Changing a minibinder against a Nocardia TY-Chap domain protein

The target is a TY-Chap N-terminal domain-containing protein from Nocardia, and the sequence may cover just one of its domains.

Target sequence: MTDWGQFAEGLAEQLALLPSGAIVKIVAPGRFAQFAQDDDSLVAHLIGDEHLAPADRPVAERRRRIVDAGWRLPDVDHAGNWWIELPWPVMSNIYRQLAAMVVTGLRDGLGVRGPADLVYEAWNGKAGNAPMDLPLLGLPRGGVS

Starting binder sequence: MFNFEKYAEEMAKILENGEEPDKEDLVIFLKMALGSFESEEEFEEAVKEVLEENKDRPKFVKAFKEAKEEAKDYFRKYRQ

In silico complex, binder last:
């Protein structure tokens, strides 16, 4: 992946194919977006301030971009992360909108420079935490030094 | 595991309203379906039934055939 547009396209396609029990983390240094696919819903999180070093917390302008992209404000029920919850299934245009929200959150809200800084981790909590290959992300798998 | 049945229900509602599903949604549906059958032969037979049932909708038939090939290419590329 060499640009955010290609990343968003692959993310939207991959999210549409997640089975129930899938957990996906998109990781950059000190930052993340993550997804949990359950039987009736897909929940997405973007890292909230309580998990960020004070110097990495978005200033008001960047927080506004996160809000304007569609992220709900962090709360206790979402472990202090920005969040959105979608019914399952939704059609492809909604997955593309969610992918755009993730790009806005990572790039514009949190200052991630490009998809080259990203890795992923994925597993299925309903299948004994079996690791999952997500080739459409176009990202390397995390946990490899 | 995959929400194949719910996705099929949403597509059926679109068709019942006299509309055409987006080709991207057909690709998603067919990727799920191909992964749900025990063999490619069973998958191809199910596709033939859908195409026959919808032969009076030439736009849909064209899009469905194209989406089928895209789903098969995905499996050959990523699932071997």
């Amino acid at each position: 992946m060499t640009d955010w547009g290609q990343f968003a396209e692959g993310l939207a396609e991959q999210l549409a194919l997640l089975p129930s029990g899938a957990i996906v983390k998109i990781v950059a240094p000190g930052r993340f977006a993550q997804f949990a696919q359950d039987d009736d819903s897909l929940v997405a999180h973007l890292i909230g301030d309580e998990h960020l070093a004070p110097a990495d917390r978005p200033v008001a302008e960047r927080r506004r971009r996160i809000v304007d992209a569609g992220w709900r404000l962090p709360d206790v029920d979402h472990a202090g992360n920005w969040w959105i919850e979608l019914p399952w299934p939704v059609m492809s245009n909604i997955y593309r909108q969610l992918a755009a929200m993730v790009v806005t959150g990572l790039r514009d809200g949190l200052g991630v420079r490009g998809p080259a800084d990203l890795v992923y981790e994925a597993w299925n909590g309903k299948a004994g935490n079996a690791p999952m290959d997500l080739p459409l992300l176009g990202l390397p798998r995390g946990g490899v030094s | 595991m995959f929400n194949f049945e719910k996705y099929a229900e949403e597509m059926a509602k679109i068709l019942e309203n006299g509309e055409e599903p987006d080709k991207e949604d057909l690709v998603i549906f067919l990727k799920m379906a191909l992964g749900s059958f025990e063999s490619e032969e069973e998958f191809e037979e199910a596709v033939k039934e859908v195409l026959e049932e919808n032969k009076d909708r030439p736009k849909f038939v064209k899009a469905f055939k194209e989406a089928k090939e895209e789903a098969k290419d995905y499996f050959r590329k990523y699932r071997q």

All structures here are computer models, and every effect on binding is predicted from them rather than measured.

The Y7F+I28R variant is predicted to bind the target worse than the starting design. Y7F removes a hydroxyl from the binder's first helix, while I28R puts a long, charged side chain in place of a hydrophobic one in the second. Neither design is placed on the target with confidence, so there are no dependable contacts to explain the drop. The start remains the best design so far.

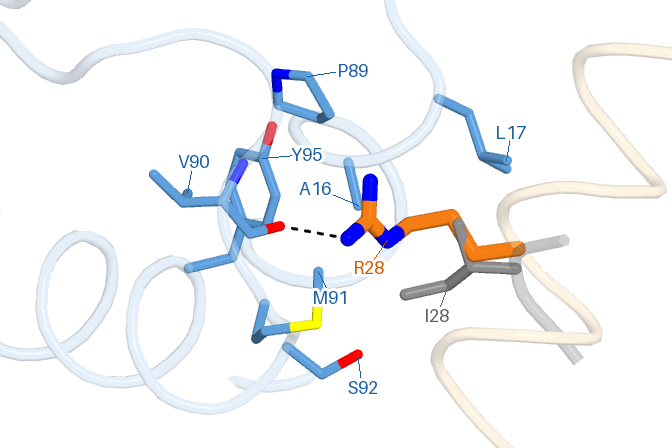
I28R near target A16, L17, M91 and S92, with the old side chain in gray, the new one in orange and target residues in blue. In every panel, a dashed line is a polar contact in that particular model; the text goes by what most predictions agree on, which may be fewer bonds.

Carrying M11K+K31Q, the binder is expected to bind worse than the starting design. The first helix gains a charge at a hydrophobic position, and the second loses one. The binding position is again uncertain, so neither change can be tied to a target residue, and both are dropped.

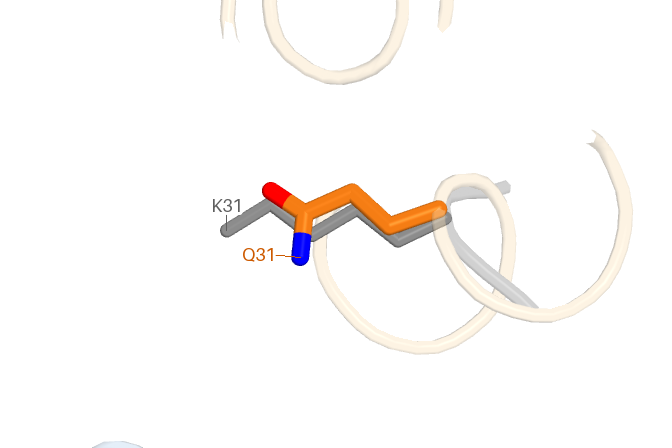
K31Q, with the old binder laid onto the new pose and no target residue near enough to draw.

Were the binder to take on E24K+D25E, the predicted result would be a loss of binding. These neighbors in the second helix are both acidic to begin with; one reverses its charge and the other grows by a carbon. With no reliable model of the complex before or after, the cause stays open and the start is kept.

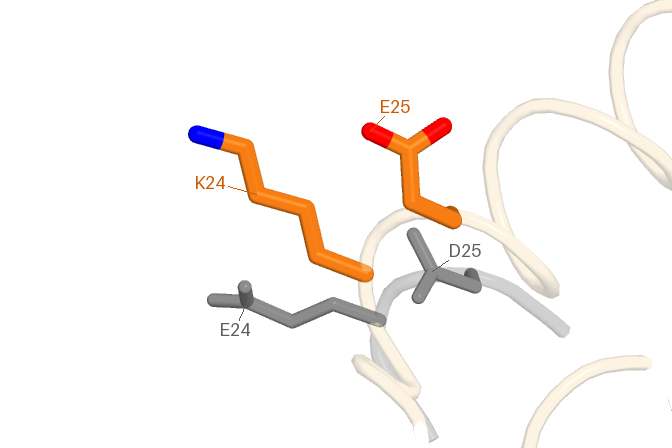
E24K and D25E, with the old binder laid onto the new pose and no target residue within drawing range.

The E10L+Y74R variant binds worse than the start in the prediction. It trades an acid for a hydrophobic side chain in the first helix, and an aromatic ring for a positive charge in the fourth. The binder still finds no convincing place on the target, and the swaps are set aside.

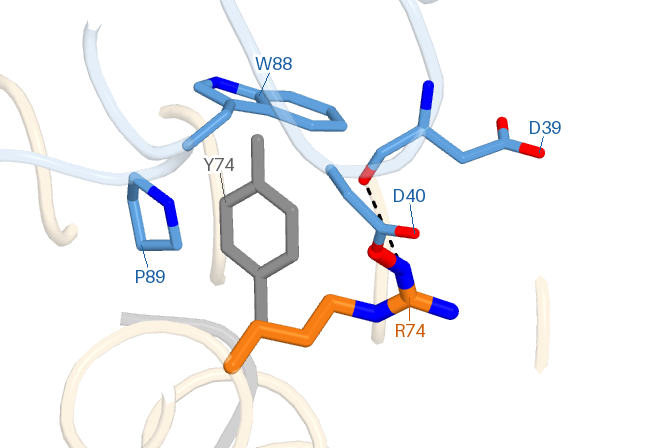
Y74R and target D39, D40, W88 and P89, with the old binder laid onto the new pose.

With Y7H+I14L, modelled binding is weaker than that of the starting design. Both swaps lie in the first helix, where histidine offers a smaller, more polar ring and leucine changes the branching of a hydrophobic side chain. The placement is too doubtful to show which matters, and neither is retained.

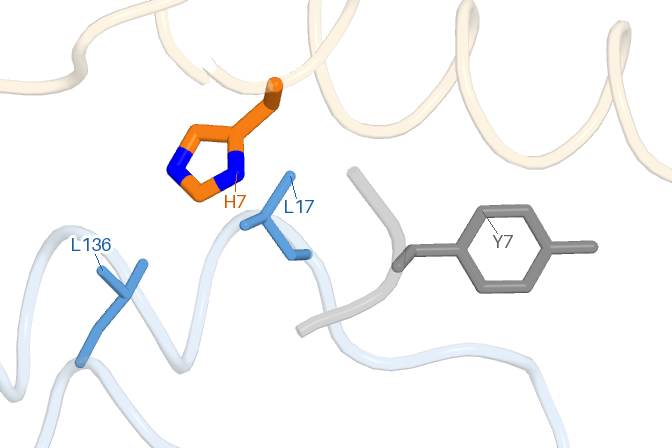
Y7H and target L17 and L136, with the old binder laid onto the new pose.

Adopting M11Y+D25N would bring a predicted loss of binding. A bulky ring replaces a flexible methionine in the first helix, and an aspartate in the second becomes a neutral amide of similar shape. No trustworthy contacts emerge to account for the result, so the starting design stands.

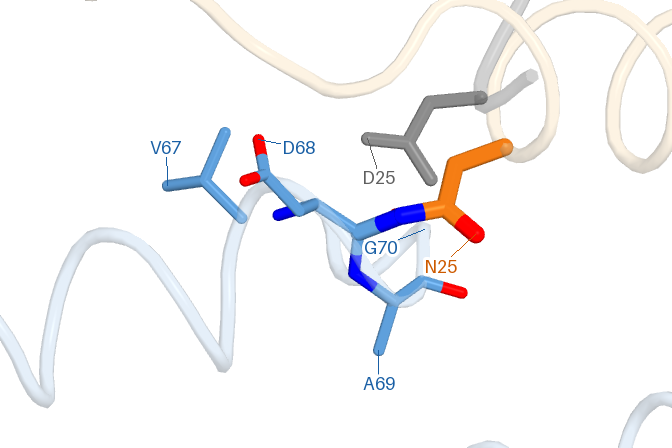
D25N and target V67, D68, A69 and G70, with the old binder laid onto the new pose.

The M1F+Y7W variant is computed to bind worse than the start. It adds aromatic bulk at the binder's N-terminus and in its first helix. Large rings can bury a lot of surface when they have somewhere to fit, but this pair yields no well-defined complex and is discarded.

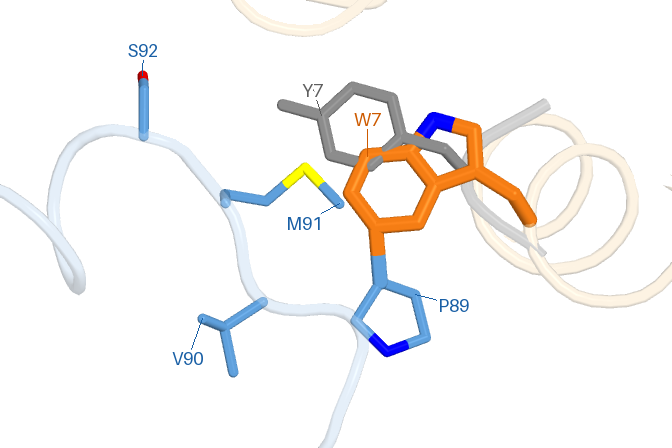
Y7W beside target P89, V90, M91 and S92.

Carrying M1E+N3F, the binder is predicted to fall below the starting design. The N-terminal loop receives an acid at its tip and an aromatic ring two residues along. Its contacts are uncertain with either sequence, leaving the loss unexplained and the start in place.

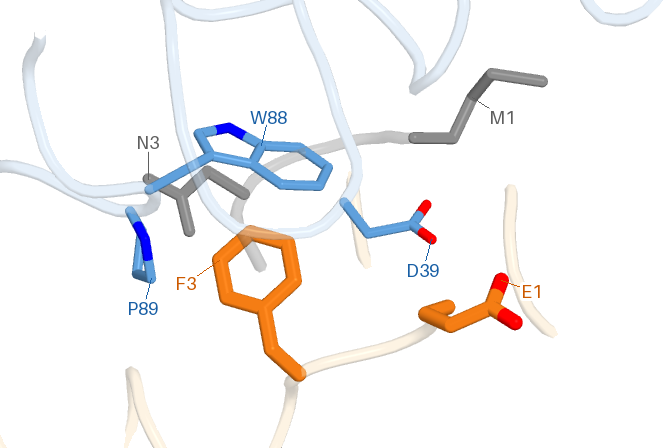
M1E and N3F with target D39, W88 and P89, the old binder laid onto the new pose.

Were the binder to take on I14K+E42D, the predicted result would be an improvement in binding. The model now places the binder confidently, yet neither K14 in the first helix nor D42 in the third keeps a steady contact with the target. Other binder residues form the interface: F2 rests against target W88 and P89, D25 against M91 and S92, I28 against A16 and S92, and E24 pairs with target R96.

The effect is therefore probably indirect. Replacing a hydrophobic isoleucine with lysine might alter how the helices sit together or disfavor a competing placement, but the contacts do not show this, and E42D cannot be ruled out. Both swaps go forward in the new best design so far.

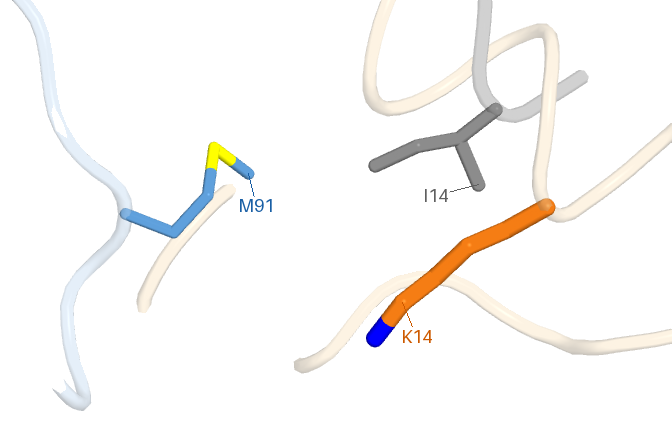
I14K with target M91.

The F2M+D25R+I28S variant is predicted to bind far worse than the best design so far, and the confident placement disappears. All three swaps alter interface residues. F2, in the N-terminal loop, had laid its ring against target W88 and P89. In the second helix, D25 had packed against target M91 and hydrogen bonded to both the side chain and backbone of S92, while I28 covered target A16 and S92.

Methionine lacks the flat ring, arginine cannot accept hydrogen bonds as aspartate does, and serine offers little nonpolar surface. Any of these could contribute, and all three are rejected.

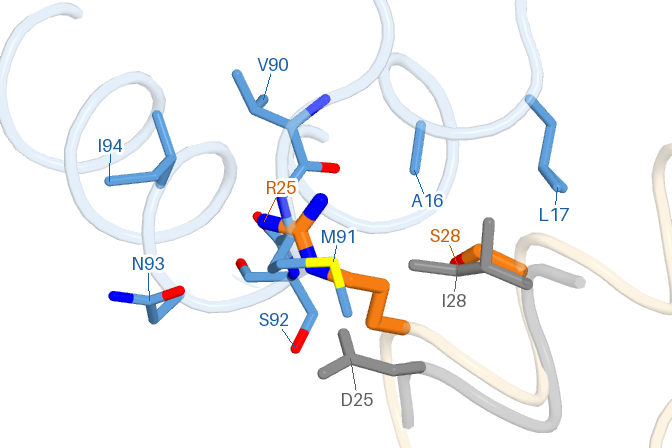
D25R and I28S among target A16, L17, M91, S92 and N93, with the variant laid onto the earlier design's pose.

Carrying N3L+M11P+E24Q, the binder is expected to bind much worse than the best design so far, with no reliable placement left. Binder N3 had only grazed target P89, and M11 had only brushed target M91. Proline in the middle of the first helix, however, removes a backbone hydrogen bond and may distort the fold. E24 had leaned on target S92 and formed a salt bridge with R96, which neutral glutamine cannot reproduce. Either is a plausible cause, and none of the swaps is kept.

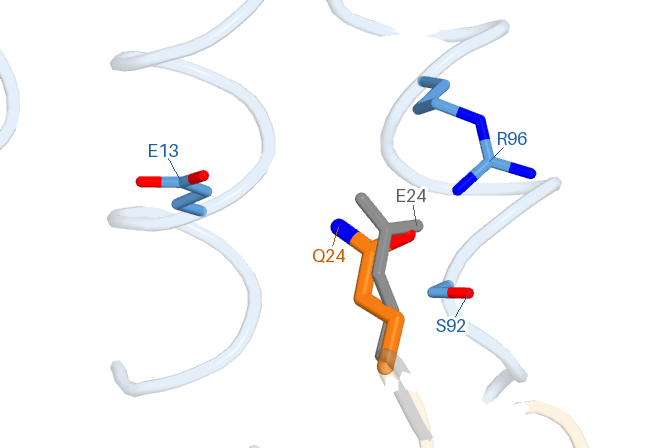
E24Q near target E13, S92 and R96, with the variant laid onto the earlier design's pose.

Taking on P21I+D22E gives a predicted improvement in binding. Both positions lie in the loop before the binder's second helix. D22 had only skimmed target S92, whereas E22 forms a salt bridge with target R96, presumably because the extra carbon lets the same charge reach farther. Position 21 has no steady target contact as either residue, though removing proline could help the loop adjust. The salt bridge is the visible gain, but the swaps are not tested apart, and both join the best design so far.

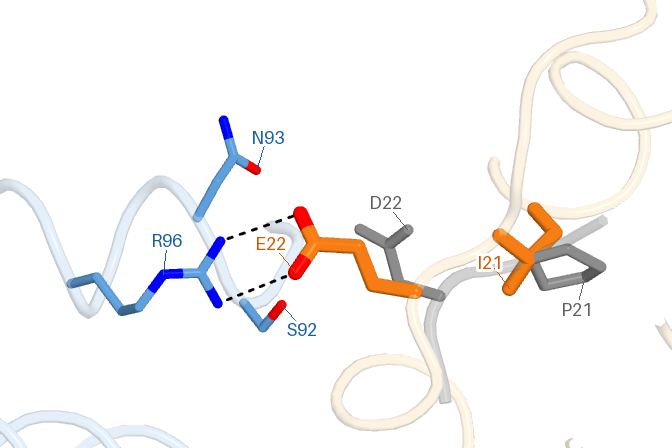
P21I and D22E with target S92, N93 and R96.

The M11F+K31T variant binds far worse than the best design so far in the prediction. The contacts do not explain this. Binder F11 packs against target M91 more fully than methionine did, T31 touches target L17 as lysine did, and binder E22 even gains a hydrogen bond to target S92. The rigid ring might crowd the binder's helices, or the short, branched threonine might suit the second helix poorly. Added contacts alone do not make a better design, and both swaps are dropped.

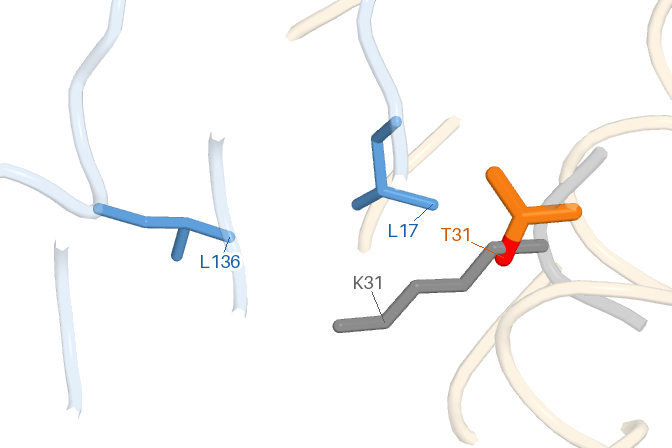
K31T with target L17 and L136.

With E10T+K72L+D73E, the binder is computed to bind better than the best design so far. In the first helix, T10 lies against target M91 just as E10 did. A small, uncharged side chain may be easier to bury beside methionine than a carboxylate. Positions 72 and 73, in the fourth helix, make no steady target contact before or after, although leucine and glutamate are good helix formers and could support the fold. The gain comes even though binder E24 stops packing on target S92. It cannot be assigned to one swap, and all three are carried forward.

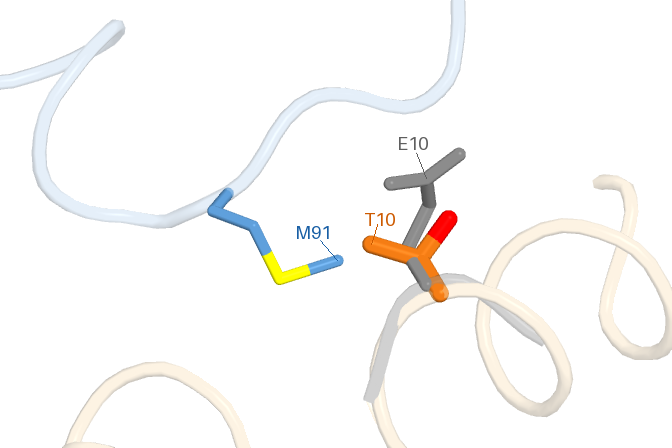
E10T beside target M91.

Were the binder to take on E22R+K31R+Y78D, the predicted result would be a large loss of binding, along with any confident placement. E22R puts a positive charge where the loop had paired with target R96. Y78D replaces a fourth-helix ring that lay on target P135 and L136 with a small acid, a poor match for that nonpolar surface. K31R keeps its charge but enlarges the tip of a side chain that touched target L17. The first two look the likelier causes, and all three are left behind.

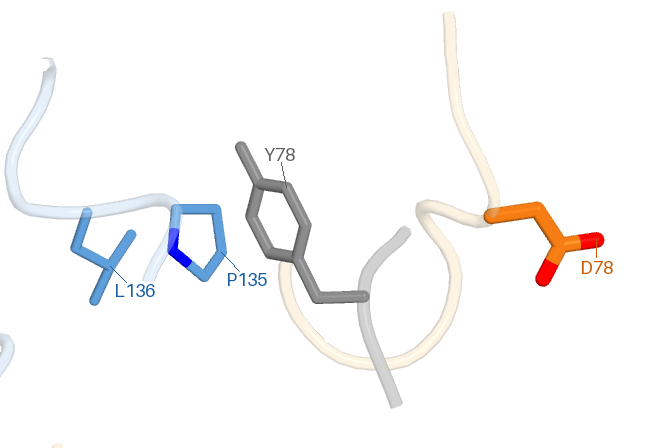
Y78D with target P135 and L136, the variant laid onto the earlier design's pose.

The F2Y+A46L variant is predicted to bind much worse than the best design so far. Binder F2 had packed on target W88 and P89, but Y2 leaves that patch and only just reaches target L17. Position 46, in the third helix, has no steady target contact either way.

The interface rearranges: binder N3 now lies on target W88, and binder K6 hydrogen bonds to the backbone of target D39 and forms a salt bridge with D40. Meanwhile, binder E22 loses target R96, and binder Y74 loses target L17. The new contacts apparently fail to compensate. The added hydroxyl may fit poorly, or the larger leucine may shift the helices; neither swap is kept.

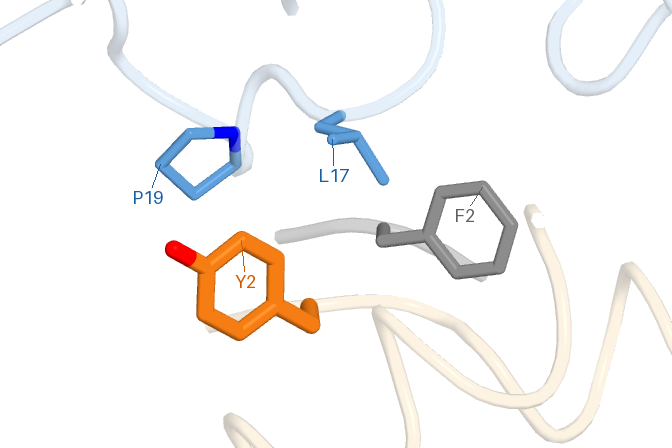
F2Y with target L17 and P19, the old binder laid onto the new pose.

Carrying L15Y+N17K, the binder falls far below the best design so far in predicted binding, and its placement becomes uncertain. Neither of these first-helix residues had a steady target contact, so the interface gives no direct explanation. A larger ring or an added charge may disturb the binder's own packing. Both swaps are rejected.

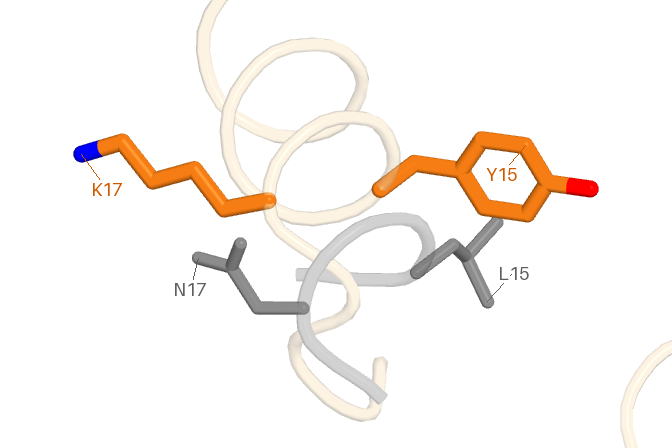
L15Y and N17K, with no target residue close enough to draw.

The best design overall carries E10T+I14K+P21I+D22E+E42D+K72L+D73E. It is predicted to bind far better than the start, and its interface is modelled with confidence.

Final binder sequence: MFNFEKYAETMAKKLENGEEIEKEDLVIFLKMALGSFESEEDFEEAVKEVLEENKDRPKFVKAFKEAKEEALEYFRKYRQ

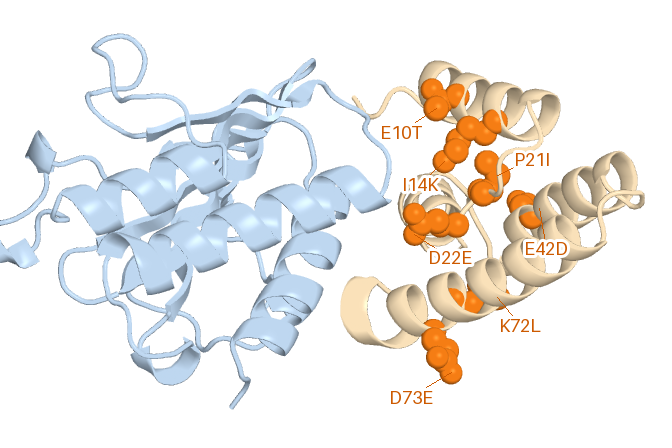
The final complex, with the target in pale blue, the binder in pale orange and side chains that differ from the start as orange spheres.

For this target, the predictions favor covering its nonpolar surface with rings and hydrocarbon chains. Binder F2 lies on target W88 and P89, with K6 and Y7 also against P89, and Y7 and the small, neutral T10 against target M91. Binder I28 covers target A16 and S92, while K31, M32 and Y74 gather around target L17. The rings of binder Y74 and Y78 meet target L136, and Y78 also reaches P135.

At the polar part of the site, the predictions favor acids: a short aspartate at binder position 25, resting on target M91 and hydrogen bonding to S92, and a longer glutamate at 22 to reach target R96.

They argue against positive charge at binder positions 22 and 25, small polar residues at 28 or 78, replacing F2, and proline or larger rings at 11. Each of these was tried alongside other swaps, so they are cautions rather than isolated effects. Positions without steady target contacts also deserve care, since changes confined to them produce both a predicted gain and a large predicted loss.